The binder, a three-helix minibinder of 67 residues, covers a surface made of two unlike parts. One is a run of target helix with greasy side chains, broken up by asparagines and a serine. The other is the edge of a strand region, where hydrophobic residues sit among lysine, histidine and glutamate. The target is a bacterial cyclic nucleotide-binding domain-containing protein.

Structures and outcomes alike are computed: every change in binding described here is a model's prediction, and none was observed in an experiment.

Target sequence: MEDIKLLKSIPLFKDFKVTELMSVNMVARSETYQRDQIIFKERAKGDSLYVIKKGKCRVIKTDSFGEEHVLALLKAGEYFGEISLVDRAPRSATVAAQEDCELLVIKRGDFKNLIAGNQDIERKFYRSFSEVLCERLRITNENLTFSHEINKMLQELD

Starting binder sequence: MTKEEIKDRIRELAEMIEKSENLDEYLETRKKIIEFLEKVEDEELRAIIKLLLGRIQMLIEKAARHV

Structure prediction before any mutation:
């Protein structure tokens, strides 16, 4: 019940019916992590989506000088690693527990088996996933607009 | 550095933002922006460099939430 509300809040599942969310929940596992425990390391093979039920996680990257940067703090109700449901790319950063955490974990293989057996879930998932990709593309396009705005500002400083 | 050389460097950094596609590249670009900001004293040019820094920082935060 509580997990169903959590899953409903995730953009990838926003159009899922309650019965469909229950199906997703049946392939999910609850995992606990202690403060400072690594959930996954940068460059590890991505294979799971994580949803934070309790606690906080930090996203970390080490730069070329060996300095560690905390890039984000993720809290209950947030999620990470969702691209791993579709793509096998390496993780782009390390995620660690900022405090004791309870996470809902959905493995790509289990999710793929689920959607193979349910065309409505598959259609809704890929539609929502396409919307996520479109948002990322809009951010990239805004970089080009931003660059043009900077060039205009520089020309006007004369 | 002349004012025109500073403007050229700003254009170059803006292009680096445009071409950056992942966290590694974003962090490298941010580092270069910060280093350049330390060298520039002109307040109007500094304000523009700070816009670059704000943009790359937003990109880092968005990318970091979807690892």
């Amino acid at each position: 019940m509580e997990d169903i509300k959590l899953l409903k809040s995730i953009p990838l599942f926003k159009d899922f019916k309650v019965t469909e969310l229950m199906s997703v929940n049946m392939v999910a596992r609850s995992e606990t992590y202690q403060r400072d425990q690594i959930i996954f390391k940068e460059r590890a093979k991505g294979d799971s989506l994580y949803v934070i039920k309790k606690g906080k996680c930090r996203v970390i990257k080490t730069d070329s000088f060996g300095e560690e940067h905390v890039l984000a703090l993720l809290k209950a109700g947030e999620y990470f690693g969702e691209i791993s449901l579709v793509d096998r790319a390496p993780r782009s950063a390390t995620v660690a527990a900022q405090e004791d955490c309870e996470l809902l974990v959905i493995k790509r293989g289990d999710f793929k088996n689920l959607i193979a057996g349910n065309q409505d879930i598959e259609r809704k998932f890929y539609r929502s996933f396409s919307e996520v990709l479109c948002e990322r593309l809009r951010i990239t396009n805004e970089n080009l607009t931003f660059s043009h705005e900077i060039n205009k500002m520089l020309q006007e400083l004369d | 550095m002349t004012k025109e050389e500073i403007k050229d460097r700003i254009r170059e950094l803006a292009e680096m933002i445009e071409k950056s596609e992942n966290l590694d590249e974003y962090l490298e670009t941010r580092k270069k922006i910060i280093e350049f900001l330390e060298k520039v004293e002109d307040e109007e040019l500094r304000a523009i460099i700070k816009l670059l820094l704000g943009r790359i920082q937003m990109l880092i935060e968005k990318a970091a939430r979807h690892v």

In the starting model, binder helix 1 lay along target residues Leu144, Ile150 and Leu154, with binder Lys7 also pairing with target Asp158. Binder helix 2 met the strand side, where Leu23 and Leu27 packed on target Lys61 and Asp24 formed a salt bridge with it. Binder helix 3 spanned both parts: Ile48, Leu51 and Leu52 packed on the target helices, while Ala64 and Val67 reached the strands and nearby loops. Each step below was compared with the working design, meaning the best one so far.

The first step made the mutation L59V, in the second half of binder helix 3. It scored above the starting design and became the working design. Leu59 had packed on target Asn143; Val59 made only light contact with Asn143 and Ile139. Binder Ile17 now packed on Asn143 instead, and Ala14 on Ser147. The smaller side chain may have let helix 1 settle closer.

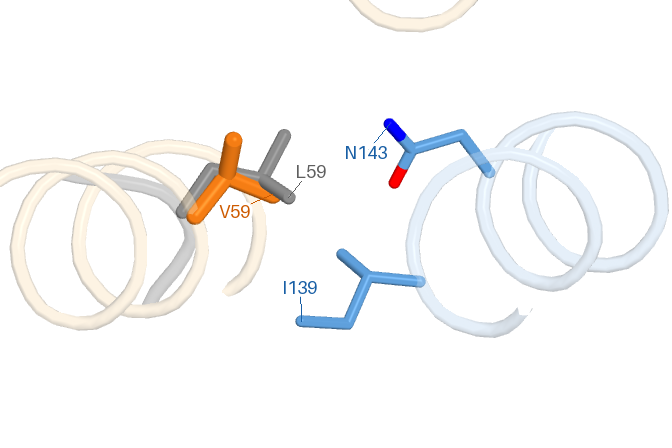
Close-up of L59V near target Ile139 and Asn143, with the old side chain in gray, the new one in orange and the target's residues in blue. In every panel, a dashed line is a polar contact in that particular model; the text goes by what most predictions agree on, which may be fewer bonds.

The next step was E18D, near the end of binder helix 1. It scored below the working design, which stayed as it was. Glu18 had packed on target Leu144; Asp18 packed on Asn143 instead, and Ile17 lost its own contact there. Asp keeps the negative charge on a shorter side chain, so a likely reason is that it no longer reached the leucine.

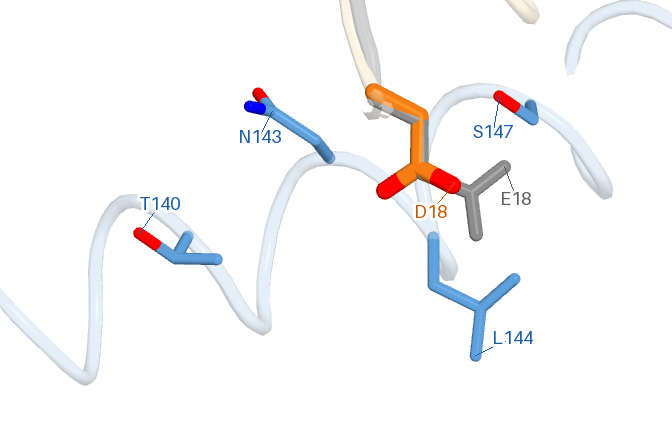
Close-up of E18D, with target Thr140, Asn143, Leu144 and Ser147.

Two mutations followed together, E18A/K31R, the second in binder helix 2. The pair is expected to enhance affinity, and both were carried forward. Ala18 packed on target Asn143 and Leu144, while Arg31 kept the contact with target Phe65 that Lys31 had made. Removing a charge beside a leucine is a plausible gain, but the two mutations were not separated, so neither can claim the credit.

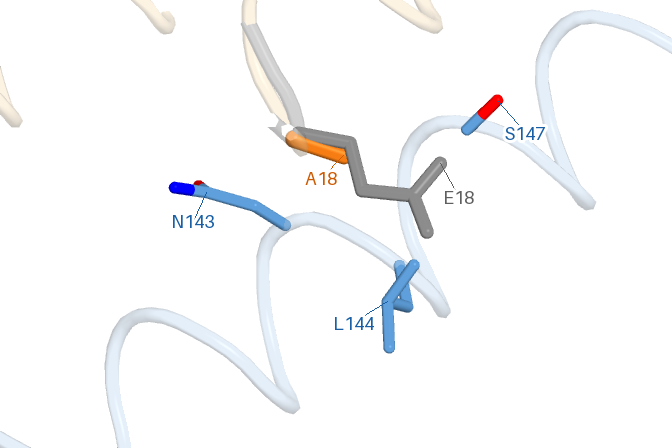
Close-up of E18A, with target Asn143, Leu144 and Ser147.

E15Q came next, in binder helix 1. It scored level with the working design and was not kept. Both Glu15 and Gln15 only grazed target Ser147. Losing a charge probably mattered little where there was so little contact.

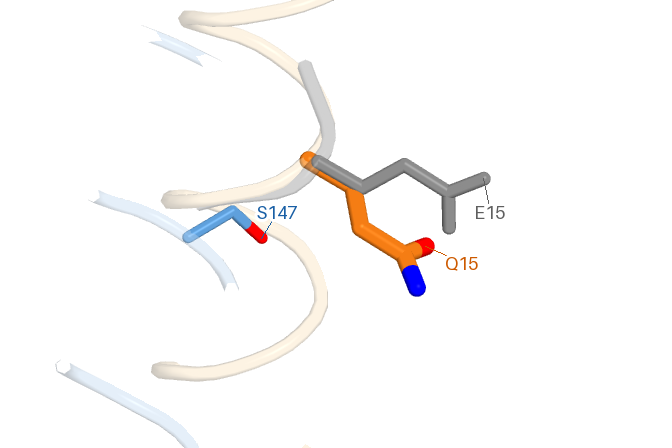
Close-up of E15Q beside target Ser147.

The following step paired D24W/R31Y, both in binder helix 2. It is expected to hurt binding, and the working design stood. Asp24 had held a salt bridge with target Lys61, which Trp24 could not replace and only lightly touched. Tyr31 lost the hold on target Phe65, and binder Leu27 and Arg30 lost their contacts with target His69. The missing charge pair is a reasonable suspect, though the pair of mutations leaves the blame shared.

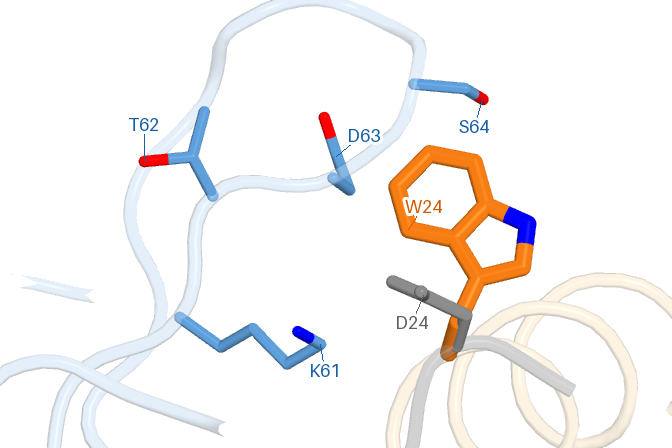
Close-up of D24W, with target Lys61, Thr62, Asp63 and Ser64.

E44Q/L52N then changed two positions in binder helix 3. The pair scored about even with the working design and was set aside. Gln44 packed on target Leu157 just as Glu44 had. Asn52 kept the contact with target Phe146 but gave up the one with Ile150, as expected of a smaller, polar side chain. The contacts do not explain why that loss cost so little.

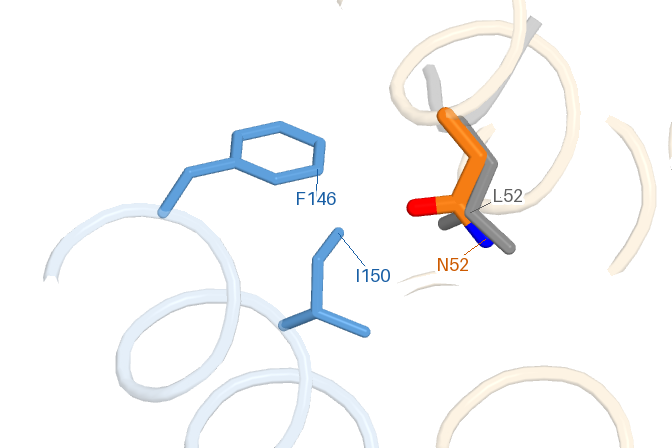
Close-up of L52N, with target Phe146 and Ile150.

R11E reversed a charge in binder helix 1. No real change in affinity is expected, and the mutation was not adopted. Arg11 and Glu11 both packed on target Asn151 and Leu154, which suggests that the charge counted for little here. Elsewhere, binder Lys3 and Lys7 gained hydrogen bonds to the target's backbone, while Glu44 lost its contact with Leu157.

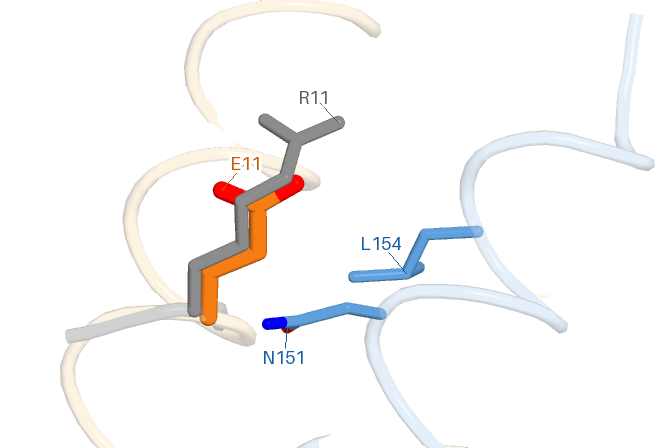
Close-up of R11E, with target Asn151 and Leu154.

E61L placed a hydrophobic residue late in binder helix 3. It scored on a par with the working design, which was retained. Glu61 had touched target Leu71 and Ala72 only lightly; Leu61 packed on Ala72. At the same time, binder Arg65 lost its packing on target Leu74, which may have offset the gain.

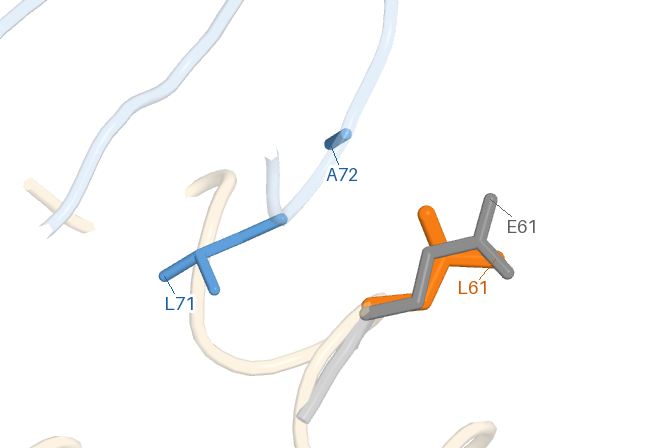
Close-up of E61L, with target Leu71 and Ala72.

L52F returned to the middle of binder helix 3. It scored far below the working design and was rejected. Phe52 still packed on target Phe146 and Ile150, so the direct contacts looked intact. Around it, however, binder Arg11, Ala14 and Ala18 lost packing on Asn151, Ile150 and Asn143 respectively. The larger ring probably disturbed the fit of helix 1.

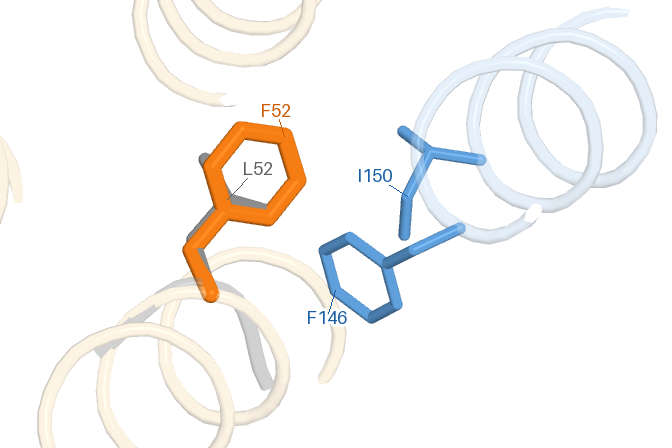
Close-up of L52F, with target Phe146 and Ile150.

E15M tried a longer hydrophobic side chain in binder helix 1. It is expected neither to help nor to hurt, and the working design was unchanged. Met15 touched target Leu144 as well as Ser147, but both contacts were slight. The position appears to lie at the margin of the interface.

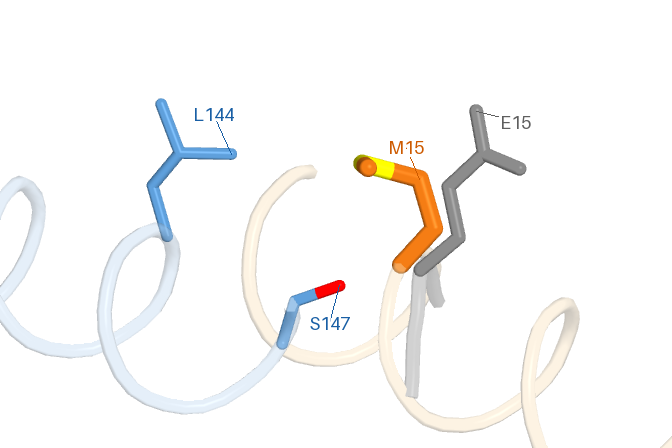
Close-up of E15M, with target Leu144 and Ser147.

I48L exchanged one hydrophobic residue for another of the same size in binder helix 3. Its score matched that of the working design, so Ile48 remained. Ile48 had packed on target Ile150, Leu154 and Leu157; Leu48 kept the two leucines and took Met153 in place of Ile150. One greasy contact traded for another fits the lack of change.

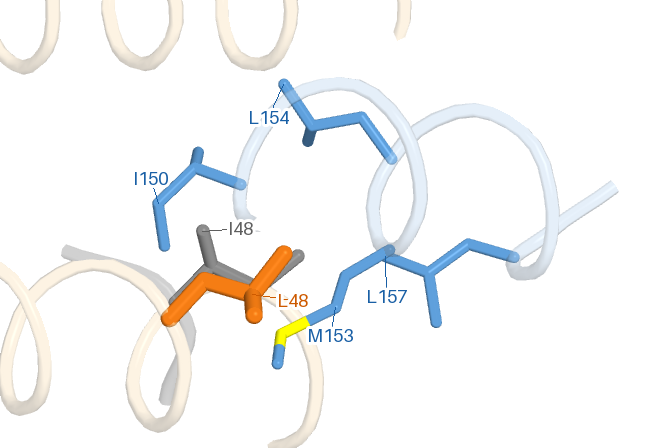
Close-up of I48L, with target Ile150, Met153, Leu154 and Leu157.

E44Q was next made alone, near the start of binder helix 3. Affinity is expected to stay about the same, and Glu44 was retained. Both side chains packed on target Leu157. They are close in size, and an uncharged partner such as leucine gives the negative charge nothing to pair with.

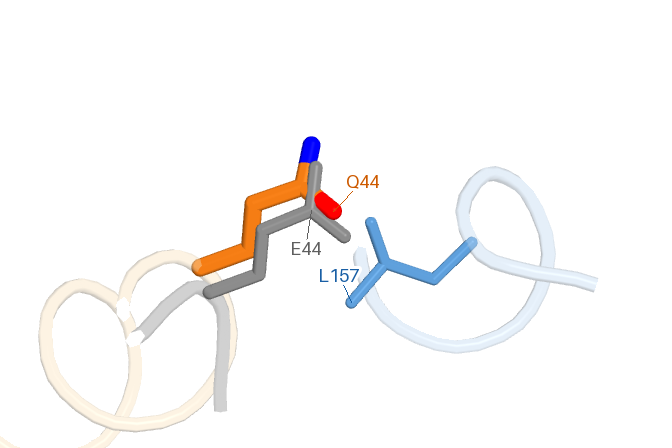
Close-up of E44Q beside target Leu157.

R65N altered a charged residue near the end of binder helix 3. It scored neither clearly above nor clearly below the working design, and was passed over. Arg65 had packed on target Leu74 and formed a salt bridge with Glu78. Asn65 lost both, but its side chain hydrogen-bonded to the backbone of Tyr79, and its own backbone to that of Gly81. Binder Val67 lost its backbone hydrogen bond to target Arg91. New polar contacts may have balanced the old ones.

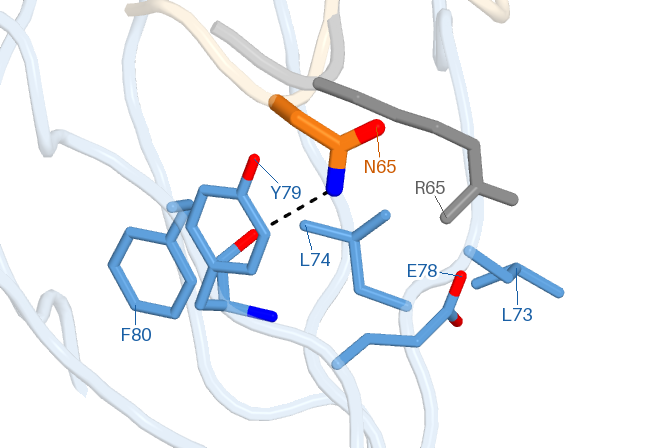
Close-up of R65N, with target Leu73, Leu74, Glu78, Tyr79 and Phe80.

A14F put a large aromatic residue into the middle of binder helix 1. It is expected to reduce affinity greatly, and Ala14 was kept. Ala14 had packed on target Ser147 and Ile150. Phe14 reached Asn143 and Phe146 while keeping Ser147, but it lost Ile150, and binder Arg11, Ile17 and Ala18 lost contacts too. The likeliest reason is bulk: there seemed to be room for a methyl group, not a ring.

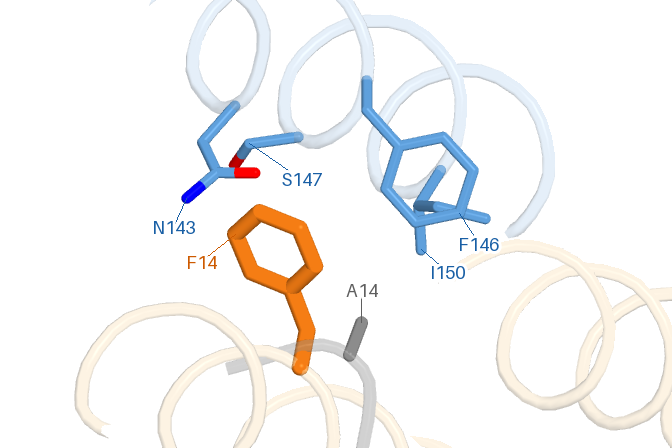
Close-up of A14F, with target Asn143, Phe146, Ser147 and Ile150.

E15Q/E44Q combined two mutations already seen. Together they scored much the same as the working design, and neither was carried forward. Gln15 still grazed target Ser147, and Gln44 still packed on Leu157. Removing two negative charges at once made no clear difference, in keeping with the uncharged target residues they faced.

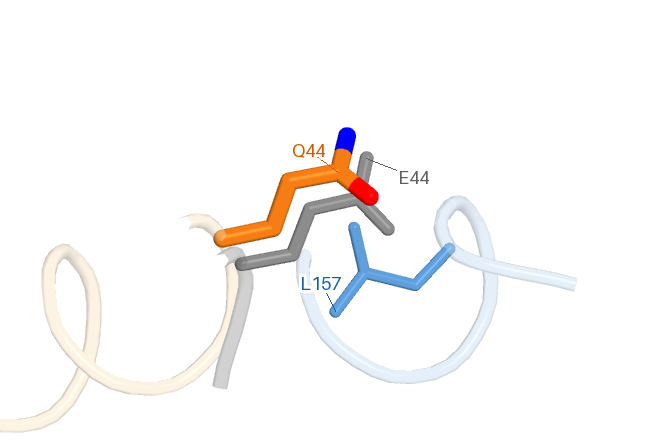
Close-up of E44Q, from the step that paired it with E15Q, beside target Leu157.

E15L tested a branched hydrophobic residue in binder helix 1. It is expected to leave affinity essentially unchanged, and Glu15 stayed. Leu15 touched target Ser147 as lightly as Glu15 had. A greasy side chain has little to gain where it buries so little.

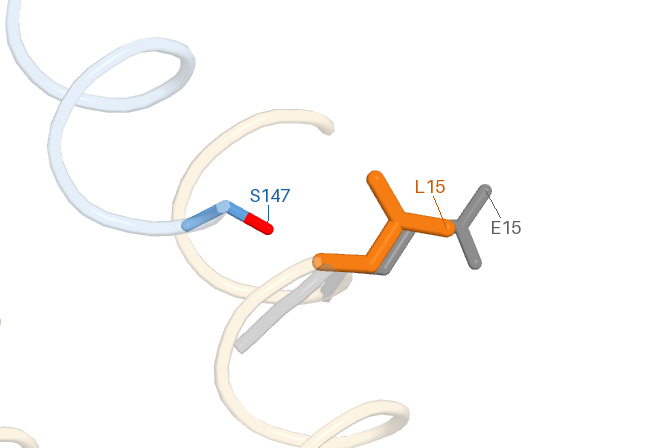
Close-up of E15L beside target Ser147.

I60A trimmed a hydrophobic side chain in binder helix 3. The score was again level, and Ile60 remained. Ile60 had packed on target Leu71, which Ala60 only brushed. Binder Glu61 gained packing on target Ala72, while Asp24 lost its packing on Lys61. The small shift elsewhere may have made up for the lost bulk.

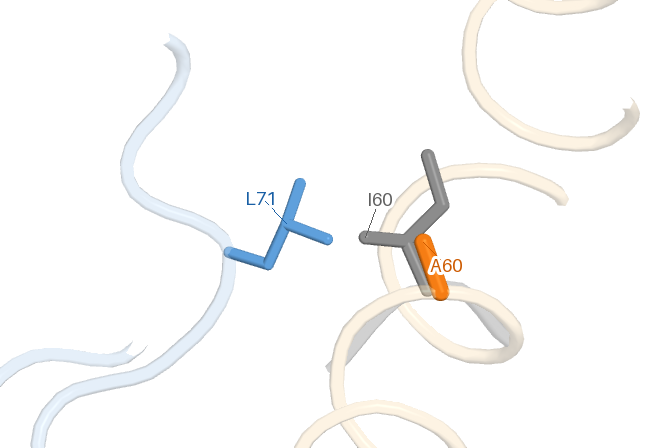
Close-up of I60A beside target Leu71.

E28D shortened an acidic residue in binder helix 2. It scored about equal to the working design and was not adopted. Neither Glu28 nor Asp28 held a steady contact with the target, so a change that kept the charge had little to act on.

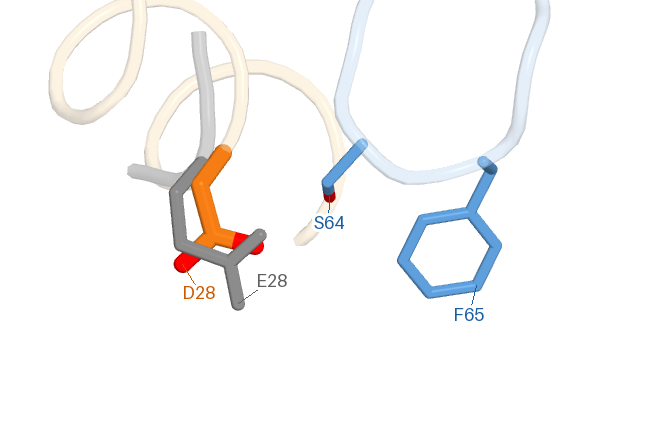
Close-up of E28D, with target Ser64 and Phe65 nearby.

The best design was therefore the one carrying L59V, E18A and K31R, and it scored far above the starting design.

Final binder sequence: MTKEEIKDRIRELAEMIAKSENLDEYLETRRKIIEFLEKVEDEELRAIIKLLLGRIQMVIEKAARHV

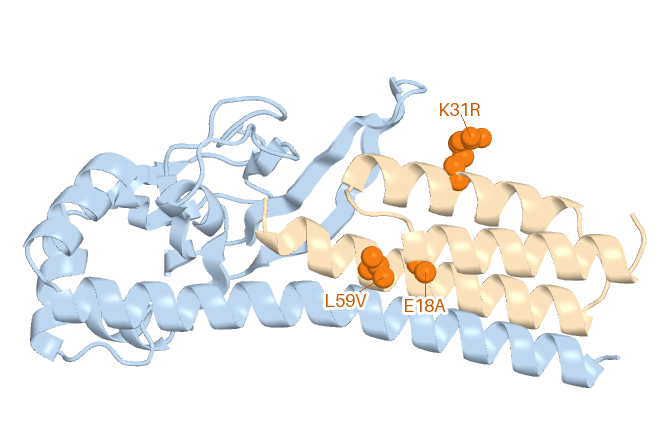
The whole final complex, with the target in pale blue, the binder in pale orange and the side chains that differ from the start as orange spheres.

For this target, the predictions favor a closely fitted helix 1 with small side chains where it meets the target helix. Ala14 suits the ground by target Ser147 and Ile150, and phenylalanine there should be avoided. At position 18, alanine was part of an improvement and aspartate scored worse. Valine at 59 is favored over leucine.

In helix 3, position 48 needs a hydrophobic residue, as far as was tested, and isoleucine and leucine served equally. Position 52 tolerated asparagine alongside E44Q, but not the bulk of phenylalanine. Leu51, Arg55, Ala64 and Val67 also carry contacts; they were never varied, so keeping them is the cautious choice.

On the strand side, Asp24 pairs with target Lys61, and a basic residue at 31 packs on Phe65. Replacing both with aromatics is predicted to hurt, though which one matters more is unresolved. Positions 11, 15, 28, 44, 60, 61 and 65 accepted the changes tried with little predicted effect, so they offer freedom for other needs but little promise of tighter binding.